# Editing an antibody Fv against a Leuconostoc MmcQ/YjbR family DNA-binding protein

Target, the MmcQ/YjbR family protein: MKRFESFGNQLPHAKVYYRIDWETVYFDLDGKMFGLMSPKADNNTLLTLKGDPEANIIMRELYNDVIPGYHTNKKHWNSIRLNTTELSDTEVEKMIKKSYDLVWLNLPQSVKDRLRNGA

Starting Fv, numbered sequentially along each chain: VH: QVQLVQSGPEVKKPGASVKVSCKASGYKKYPRIISWVRQAPGQGLEWLGWIAKLVDVRNYAQKFQGRVTMTTDTSTSTASMELRSLRSDDTAVYYCARLRKYRGEGRGGRNNKILGPWGQGTLVTVSS VL: DIQMTQSPVSLSASVGDRVTITCRASQSIGNNLNWYQQKPGRAPKLLIYYPSSSHTGGPSRFSGRGSETEFSLTISSLQPEDFATYYCQQSYNQLLTFGQGTKLEIK

In silico complex, binder last:
Amino acid sequence: MKRFESFGNQLPHAKVYYRIDWETVYFDLDGKMFGLMSPKADNNTLLTLKGDPEANIIMRELYNDVIPGYHTNKKHWNSIRLNTTELSDTEVEKMIKKSYDLVWLNLPQSVKDRLRNGA
Amino acid sequence: QVQLVQSGPEVKKPGASVKVSCKASGYKKYPRIISWVRQAPGQGLEWLGWIAKLVDVRNYAQKFQGRVTMTTDTSTSTASMELRSLRSDDTAVYYCARLRKYRGEGRGGRNNKILGPWGQGTLVTVSS
Amino acid sequence: DIQMTQSPVSLSASVGDRVTITCRASQSIGNNLNWYQQKPGRAPKLLIYYPSSSHTGGPSRFSGRGSETEFSLTISSLQPEDFATYYCQQSYNQLLTFGQGTKLEIK
Repeated sequence: MKRFESFGNQLPHAKVYYRIDWETVYFDLDGKMFGLMSPKADNNTLLTLKGDPEANIIMRELYNDVIPGYHTNKKHWNSIRLNTTELSDTEVEKMIKKSYDLVWLNLPQSVKDRLRNGA
Repeated sequence: QVQLVQSGPEVKKPGASVKVSCKASGYKKYPRIISWVRQAPGQGLEWLGWIAKLVDVRNYAQKFQGRVTMTTDTSTSTASMELRSLRSDDTAVYYCARLRKYRGEGRGGRNNKILGPWGQGTLVTVSS
Repeated sequence: DIQMTQSPVSLSASVGDRVTITCRASQSIGNNLNWYQQKPGRAPKLLIYYPSSSHTGGPSRFSGRGSETEFSLTISSLQPEDFATYYCQQSYNQLLTFGQGTKLEIK
């Protein structure tokens, strides 16, 4: 769990923090969600990430530990059971990066410009 | 109805390479995941690997690691398997098959990954 | 690696007989097991998935049982078209492993 929080915090302009009102660990890019993670490390720990709808279907077909997004739009979000033996931590980090990139792509151009210029 | 149509038989010498192709035909979507399985004469089924090009994931059986390459050309709806450094014990019928997750009655349990439909098979003969 | 061991390797039986084929996994695979039927010169065909679920409304005389490491396929009354080779296949991990097969022959 700490590894993925740290990875998310290293992404440009991203912040990963516990959100009291949702009782989840929230992956934040300029106020937009790119991930949700269960606050406790147990057998039920989920990491929910955005992906392309067709890729999301393929990932659920390939991996037993990838399921439709919990409490999210099920076309655009998948959840990963973090007790998985099917996916390495590096593979999960690639999925975090992909989720971040999709959210970045959908930011308004003015927001992208502000973030780049403000560093 | 999706059909998988494979390239024709091949005769190769030891040390050569072979490339078997598998084309999806029909009005359905391009196959998301293609698996390859072979069967030596009089022997059982042996899984070689699968490819999911759209998510850039490939997984090969350890026995074939370093000798096999699986690719997909989405523009022609064709998957290919190349086996290098052929030996006489690579003589077999090579099948492509769609890998998919069978969604049962909507129960909360995990669904099995299944193989099907299958291509017709491609005989590859390796002899000196 | 998960190894799948089928028993028997071959079996002779008559039309109308009841036969049982077993499949053992080298480790627990939960319910991630499928059965395939293959006739000579043909590609394999899915018969039963998730040990006990019939694919596409296949014949009711085929039934599957088991979980974890021990699985079986039973044919309650053999028909002439059932003489074939049967394979179990695990789908627990990313490596799809087949059993060595059971050839069912006419007595």

All structures and outcomes here are computed, not measured, and real binding may differ.

## Variant 1

The edits are H:Ile33Phe, H:Leu54Tyr, H:Val57Pro and H:Arg110Tyr (H: and L: mark the antibody chains; target residues have no prefix). H:Ile33 rests on Ile58 and Leu62, H:Leu54 on Glu54 and Ile58, and H:Val57 grazes Tyr63. H:Arg110 contacts Asn64 and pairs with Asp65, near the like-charged Arg81.

The predicted effect is strongly negative, so the starting design remains the template. No reliable binding pose emerges, and no single edit can be blamed.

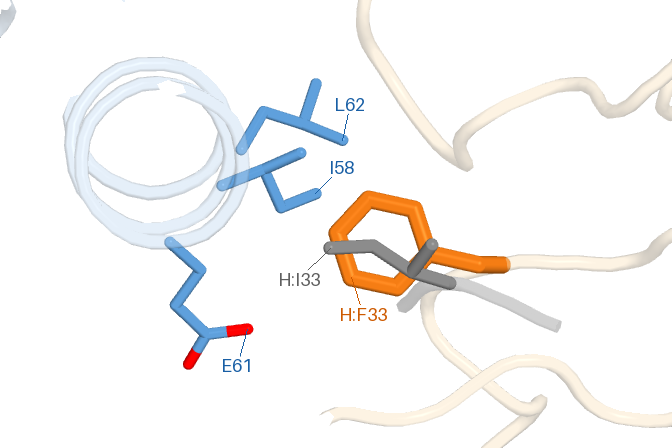
H:Ile33Phe beside Ile58, Glu61 and Leu62, with the old side chain gray, the new one orange and target residues blue. The close-ups each come from a single predicted structure, whose polar contacts are dashed; only those that persist from model to model count as bonds in the text.

## Variant 2

H:Arg32Thr replaces an arginine that salt-bridges Glu54 and lies against Ile57 and Ile58, while H:Lys113Ser replaces a lysine brushing Glu61 and Leu62.

The calculation disfavors the pair. The pose is uncertain, but both shorter side chains may offer too little contact.

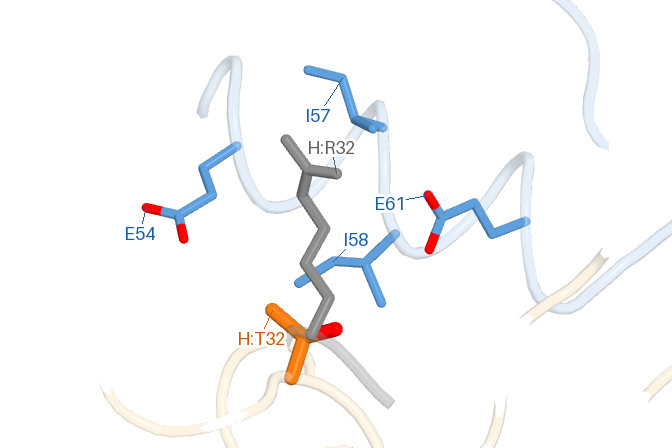
H:Arg32Thr with Glu54, Ile57, Ile58 and Glu61.

## Variant 3

H:Pro31Leu and H:Asn111Ser alter peripheral residues: the proline has no consistent target contact, and the asparagine only skims Asn64.

This is a better predicted binder and becomes the template. Neither new residue steadily touches the target, suggesting an indirect effect on loop shape. H:Ile33 now meets Glu61, H:Arg98 salt-bridges it, and H:Lys113 hydrogen-bonds to the Leu62 backbone, although H:Lys29 loses its bridge to Glu54.

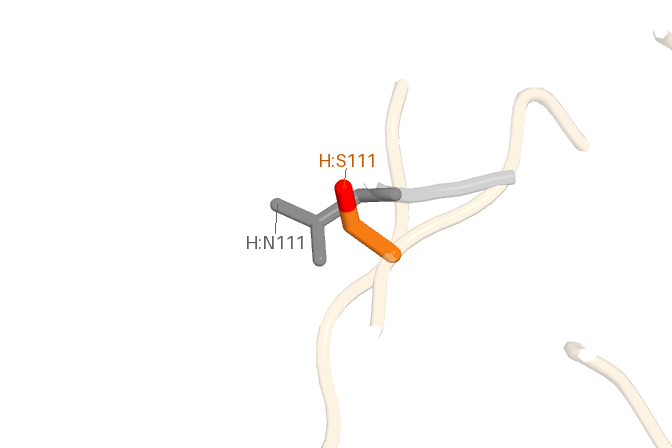
H:Asn111Ser, with no target residue near enough to draw.

## Variant 4

This variant combines H:Arg32Leu, H:Trp50Val, H:Lys101Trp and L:Ser91Thr. In the template, H:Arg32 bridges to Glu54, H:Trp50 covers Leu62, H:Lys101 bonds to the Arg60 and Tyr63 backbones, and L:Ser91 grazes Asn64.

The prediction hardly moves, and the template stays. H:Leu32 and H:Val50 make little contact, but H:Trp101 lies against Glu61 and Asn64, the L:Thr91 backbone bonds to Asn64, and H:Ala52 and H:Val57 reach Leu62. These gains may offset the lost bridges to Glu54 and Glu61.

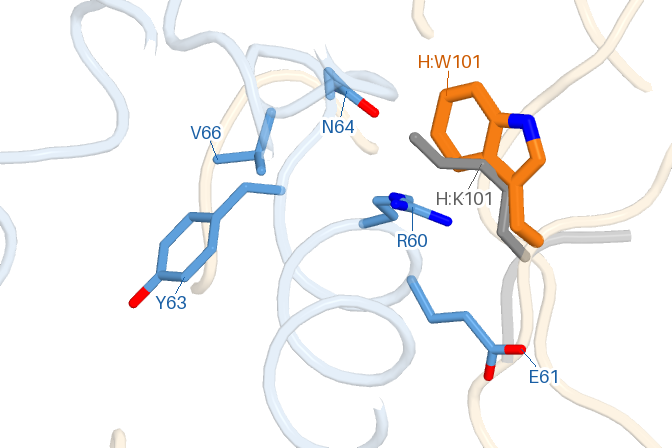
H:Lys101Trp among Arg60, Glu61, Tyr63 and Asn64.

## Variant 5

Next come H:Arg100Ser and H:Lys113Arg. H:Arg100 just reaches Glu61, while H:Lys113 bonds to the Leu62 backbone and pairs with Glu86.

The predicted effect is neutral, and neither edit is kept. H:Arg113 preserves both interactions and H:Ser100 remains marginal, which probably explains the tie.

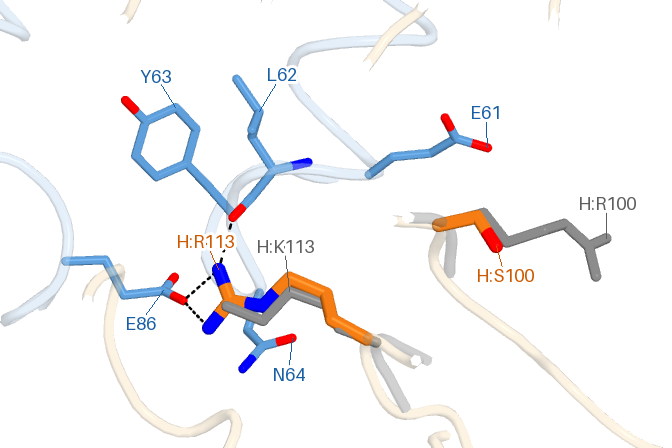
H:Lys113Arg and H:Arg100Ser near Glu61, Leu62 and Glu86.

## Variant 6

H:Arg98Lys changes a salt-bridge partner of Glu61, and L:Asn32Gly removes a side chain brushing Asn64.

The calculation shows no clear preference, leaving the template unchanged. Neither new residue holds a target contact, and H:Lys113 loses its Glu86 bridge, while H:Arg110 settles against Asn64. Both bridges seem dispensable here.

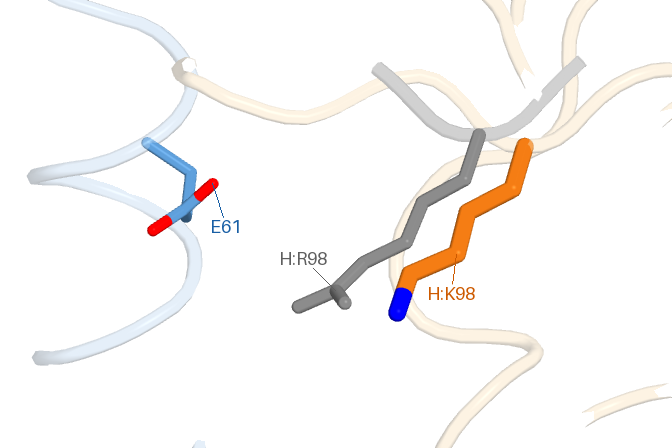
H:Arg98Lys beside Glu61.

## Variant 7

H:Leu54Tyr returns, now with L:Gln94Arg. The leucine contacts Glu54 and Ile58; the glutamine touches Tyr63 and bonds to the Leu62 backbone.

The predicted effect is positive, and both edits enter the template. H:Tyr54 keeps the leucine's contacts, adds Ala55 and hydrogen-bonds to Asp52, while L:Arg94 salt-bridges Glu91. Either may help by engaging another carboxylate. Variant 1's result therefore probably involves its other edits.

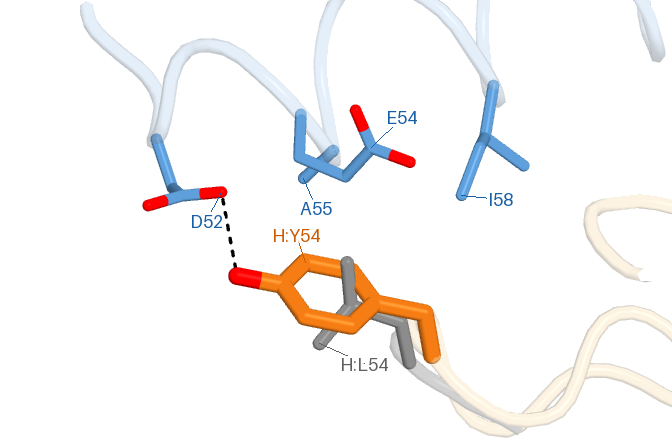
H:Leu54Tyr with Asp52, Glu54, Ala55 and Ile58.

## Variant 8

H:Arg32Ser and H:Tyr54Gln replace the Glu54 salt-bridge partner and the ring spanning Asp52, Glu54, Ala55 and Ile58.

The result is a much poorer predicted binder and is dropped. Both new residues retain only Ile58, so the likely cost is losing the Asp52 and Glu54 contacts together.

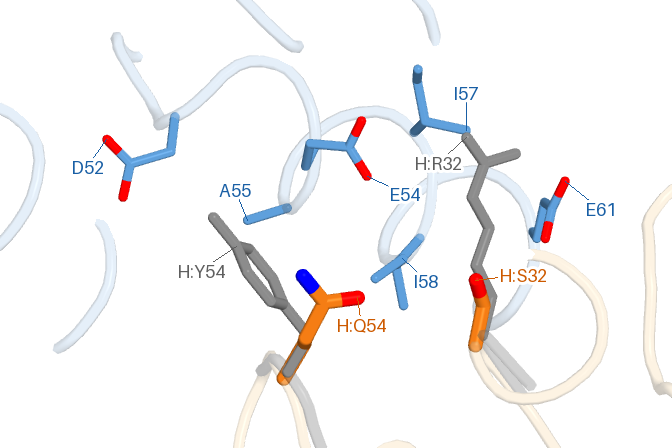
H:Tyr54Gln and H:Arg32Ser near Asp52, Glu54, Ala55 and Ile58.

## Variant 9

H:Tyr54Phe removes the hydroxyl from the ring bonded to Asp52, and H:Val57Pro changes a residue skimming Tyr63.

The pair is strongly disfavored by the calculation and discarded. H:Phe54 keeps Glu54, Ala55 and Ile58 but loses Asp52, and H:Val55 comes away from Ala55 and Ile58. Proline, also present in variant 1, may distort this loop, though it is never tested alone.

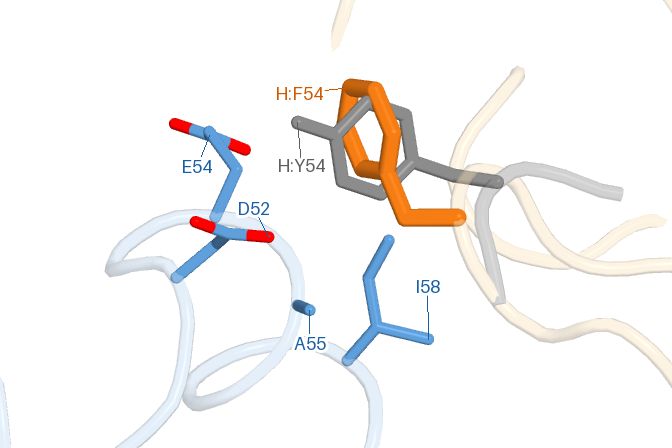
H:Tyr54Phe against Asp52, Glu54, Ala55 and Ile58.

## Variant 10

H:Tyr54Leu returns the Asp52 partner to leucine, alongside L:Tyr92Lys at a position lightly touching Asn64, Thr85 and Glu86.

The predicted effect is negative, so the template holds. The L:Lys92 backbone bonds to Asn64, but H:Leu54 reaches neither Asp52 nor Ala55, again suggesting that tyrosine fits better.

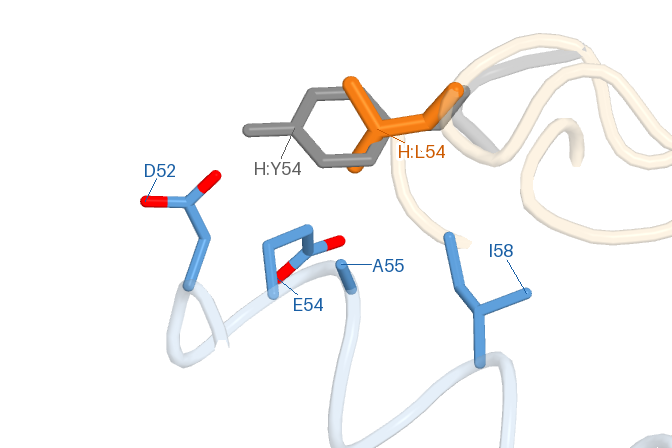
H:Tyr54Leu beside Asp52, Glu54, Ala55 and Ile58.

## Variant 11

H:Arg98Asn and H:Lys101Ser replace two basic residues. The arginine pairs with Glu61; the lysine rests on it and bonds to the Arg60 and Tyr63 backbones.

The calculation strongly disfavors this variant, which is set aside. H:Ser101 hydrogen-bonds to Glu61, but H:Asn98 loses contact and H:Tyr54 leaves Asp52 and Ala55. Other edits at both positions are tolerated, so a wider shift in the pose may be responsible.

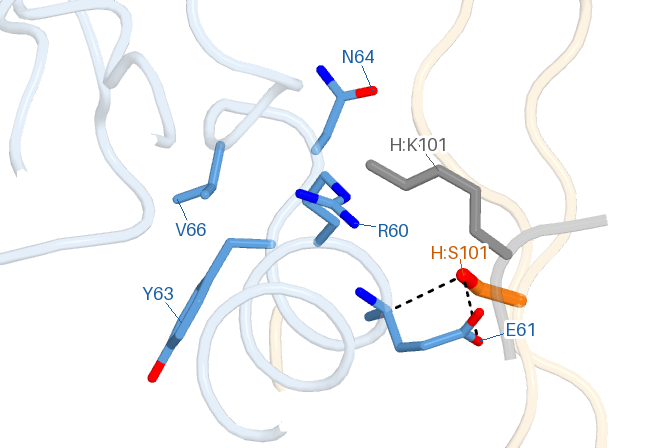
H:Lys101Ser among Arg60, Glu61, Tyr63 and Asn64.

## Variant 12

The edits are H:Leu99Gln, H:Gly104Ser, L:Ser91Thr and L:Asn93Ser. H:Leu99 grazes Glu61 and Leu62, H:Gly104 has no stable contact, the L:Ser91 backbone bonds to Asn64, and L:Asn93 brushes Glu86.

The calculation favors the set, and all four are carried forward. Their own contacts are unchanged and do not explain the gain. Elsewhere, H:Trp50 and H:Lys113 now lie against Tyr63, perhaps through subtle loop adjustments.

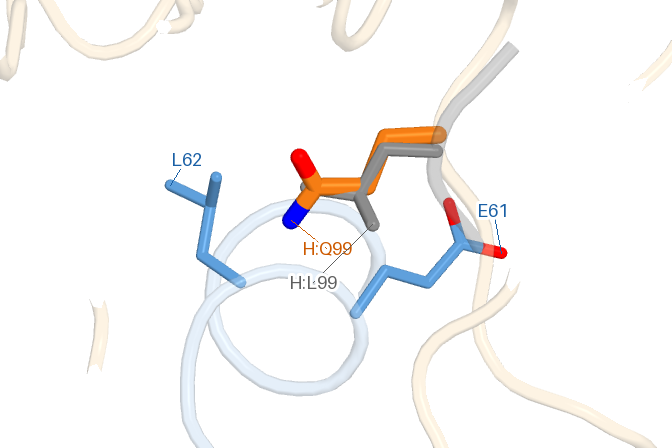
H:Leu99Gln near Glu61 and Leu62.

## Variant 13

H:Val55Gly removes a side chain nestled against Ala55, Ile58 and Met59, while H:Gln99Asn shortens one just touching Glu61 and Leu62.

This is a far poorer predicted binder and is not kept. No dependable pose is found. Lost hydrophobic contact and a more flexible loop are plausible causes, although H:Gln99Asn may contribute.

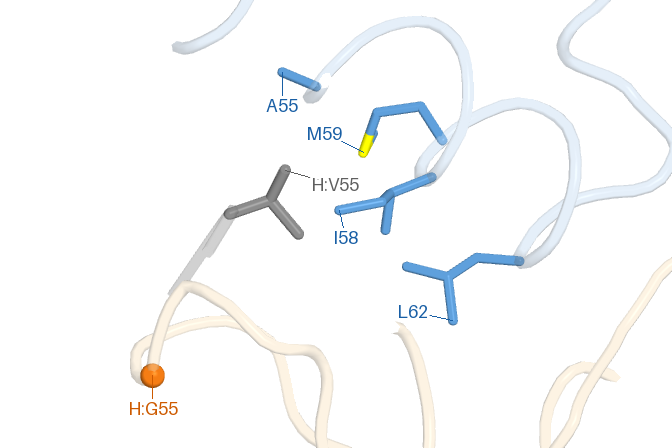
H:Val55Gly overlaid on the template's pose, with Ala55, Ile58, Met59 and Leu62.

## Variant 14

H:Arg100Tyr, H:Lys101Leu, H:Glu105Ala and L:Tyr92Met come together. H:Arg100 skims Glu61, H:Lys101 bonds to the Arg60 and Tyr63 backbones, H:Glu105 has no lasting contact, and the L:Tyr92 backbone bonds to Asn64.

Predicted binding is about the same, and the template stands. L:Met92 loses the Asn64 bond, but H:Leu101 contacts Glu61 and Asn64, and H:Arg103 bonds to the Arg60 and Val66 backbones, possibly standing in for the lysine.

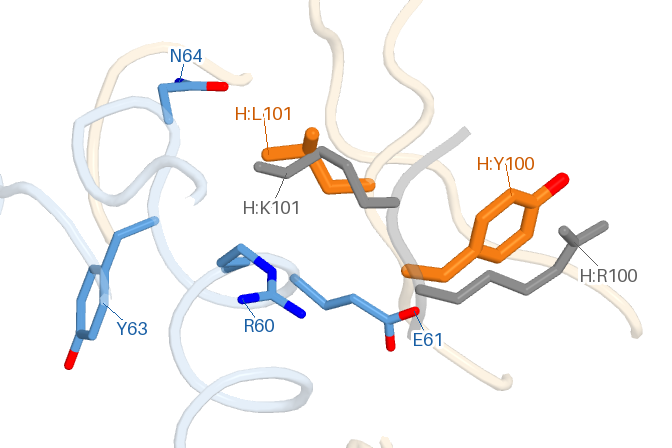
H:Lys101Leu and H:Arg100Tyr with Arg60, Glu61, Tyr63 and Asn64.

## What the predictions favor

The best design is variant 12, a far better predicted binder than the start. It carries H:Pro31Leu, H:Leu54Tyr, H:Leu99Gln, H:Gly104Ser, H:Asn111Ser, L:Ser91Thr, L:Asn93Ser and L:Gln94Arg.

Final Fv: VH: QVQLVQSGPEVKKPGASVKVSCKASGYKKYLRIISWVRQAPGQGLEWLGWIAKYVDVRNYAQKFQGRVTMTTDTSTSTASMELRSLRSDDTAVYYCARQRKYRSEGRGGRSNKILGPWGQGTLVTVSS VL: DIQMTQSPVSLSASVGDRVTITCRASQSIGNNLNWYQQKPGRAPKLLIYYPSSSHTGGPSRFSGRGSETEFSLTISSLQPEDFATYYCQQTYSRLLTFGQGTKLEIK

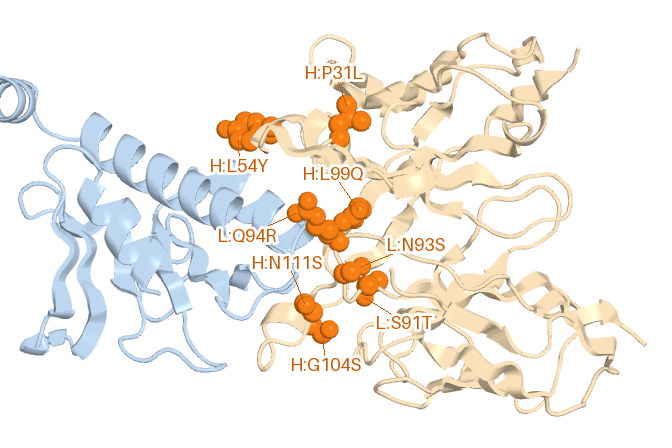
The final complex, with the target pale blue, the binder pale orange and the changed side chains as orange spheres.

The predictions favor hydrophobic cover over the target helix bearing Ala55, Ile58, Met59 and Leu62, supplied by H:Ile33, H:Trp50, H:Ala52 and H:Val55. At H:54 they favor tyrosine, which both lies on that helix and hydrogen-bonds to Asp52.

Around this core, basic residues meet acidic ones: H:Arg32 with Glu54, lysine or arginine at H:113 with Glu86, and L:Arg94 with Glu91. The light-chain backbone holds Asn64. Not every charge is essential, since leucine at H:32 and tryptophan or leucine at H:101 appear in neutral variants.

The changes to avoid, all inferred from combined edits, are small polar residues at H:32 or H:101, replacing H:Tyr54, glycine at H:55 and proline at H:57.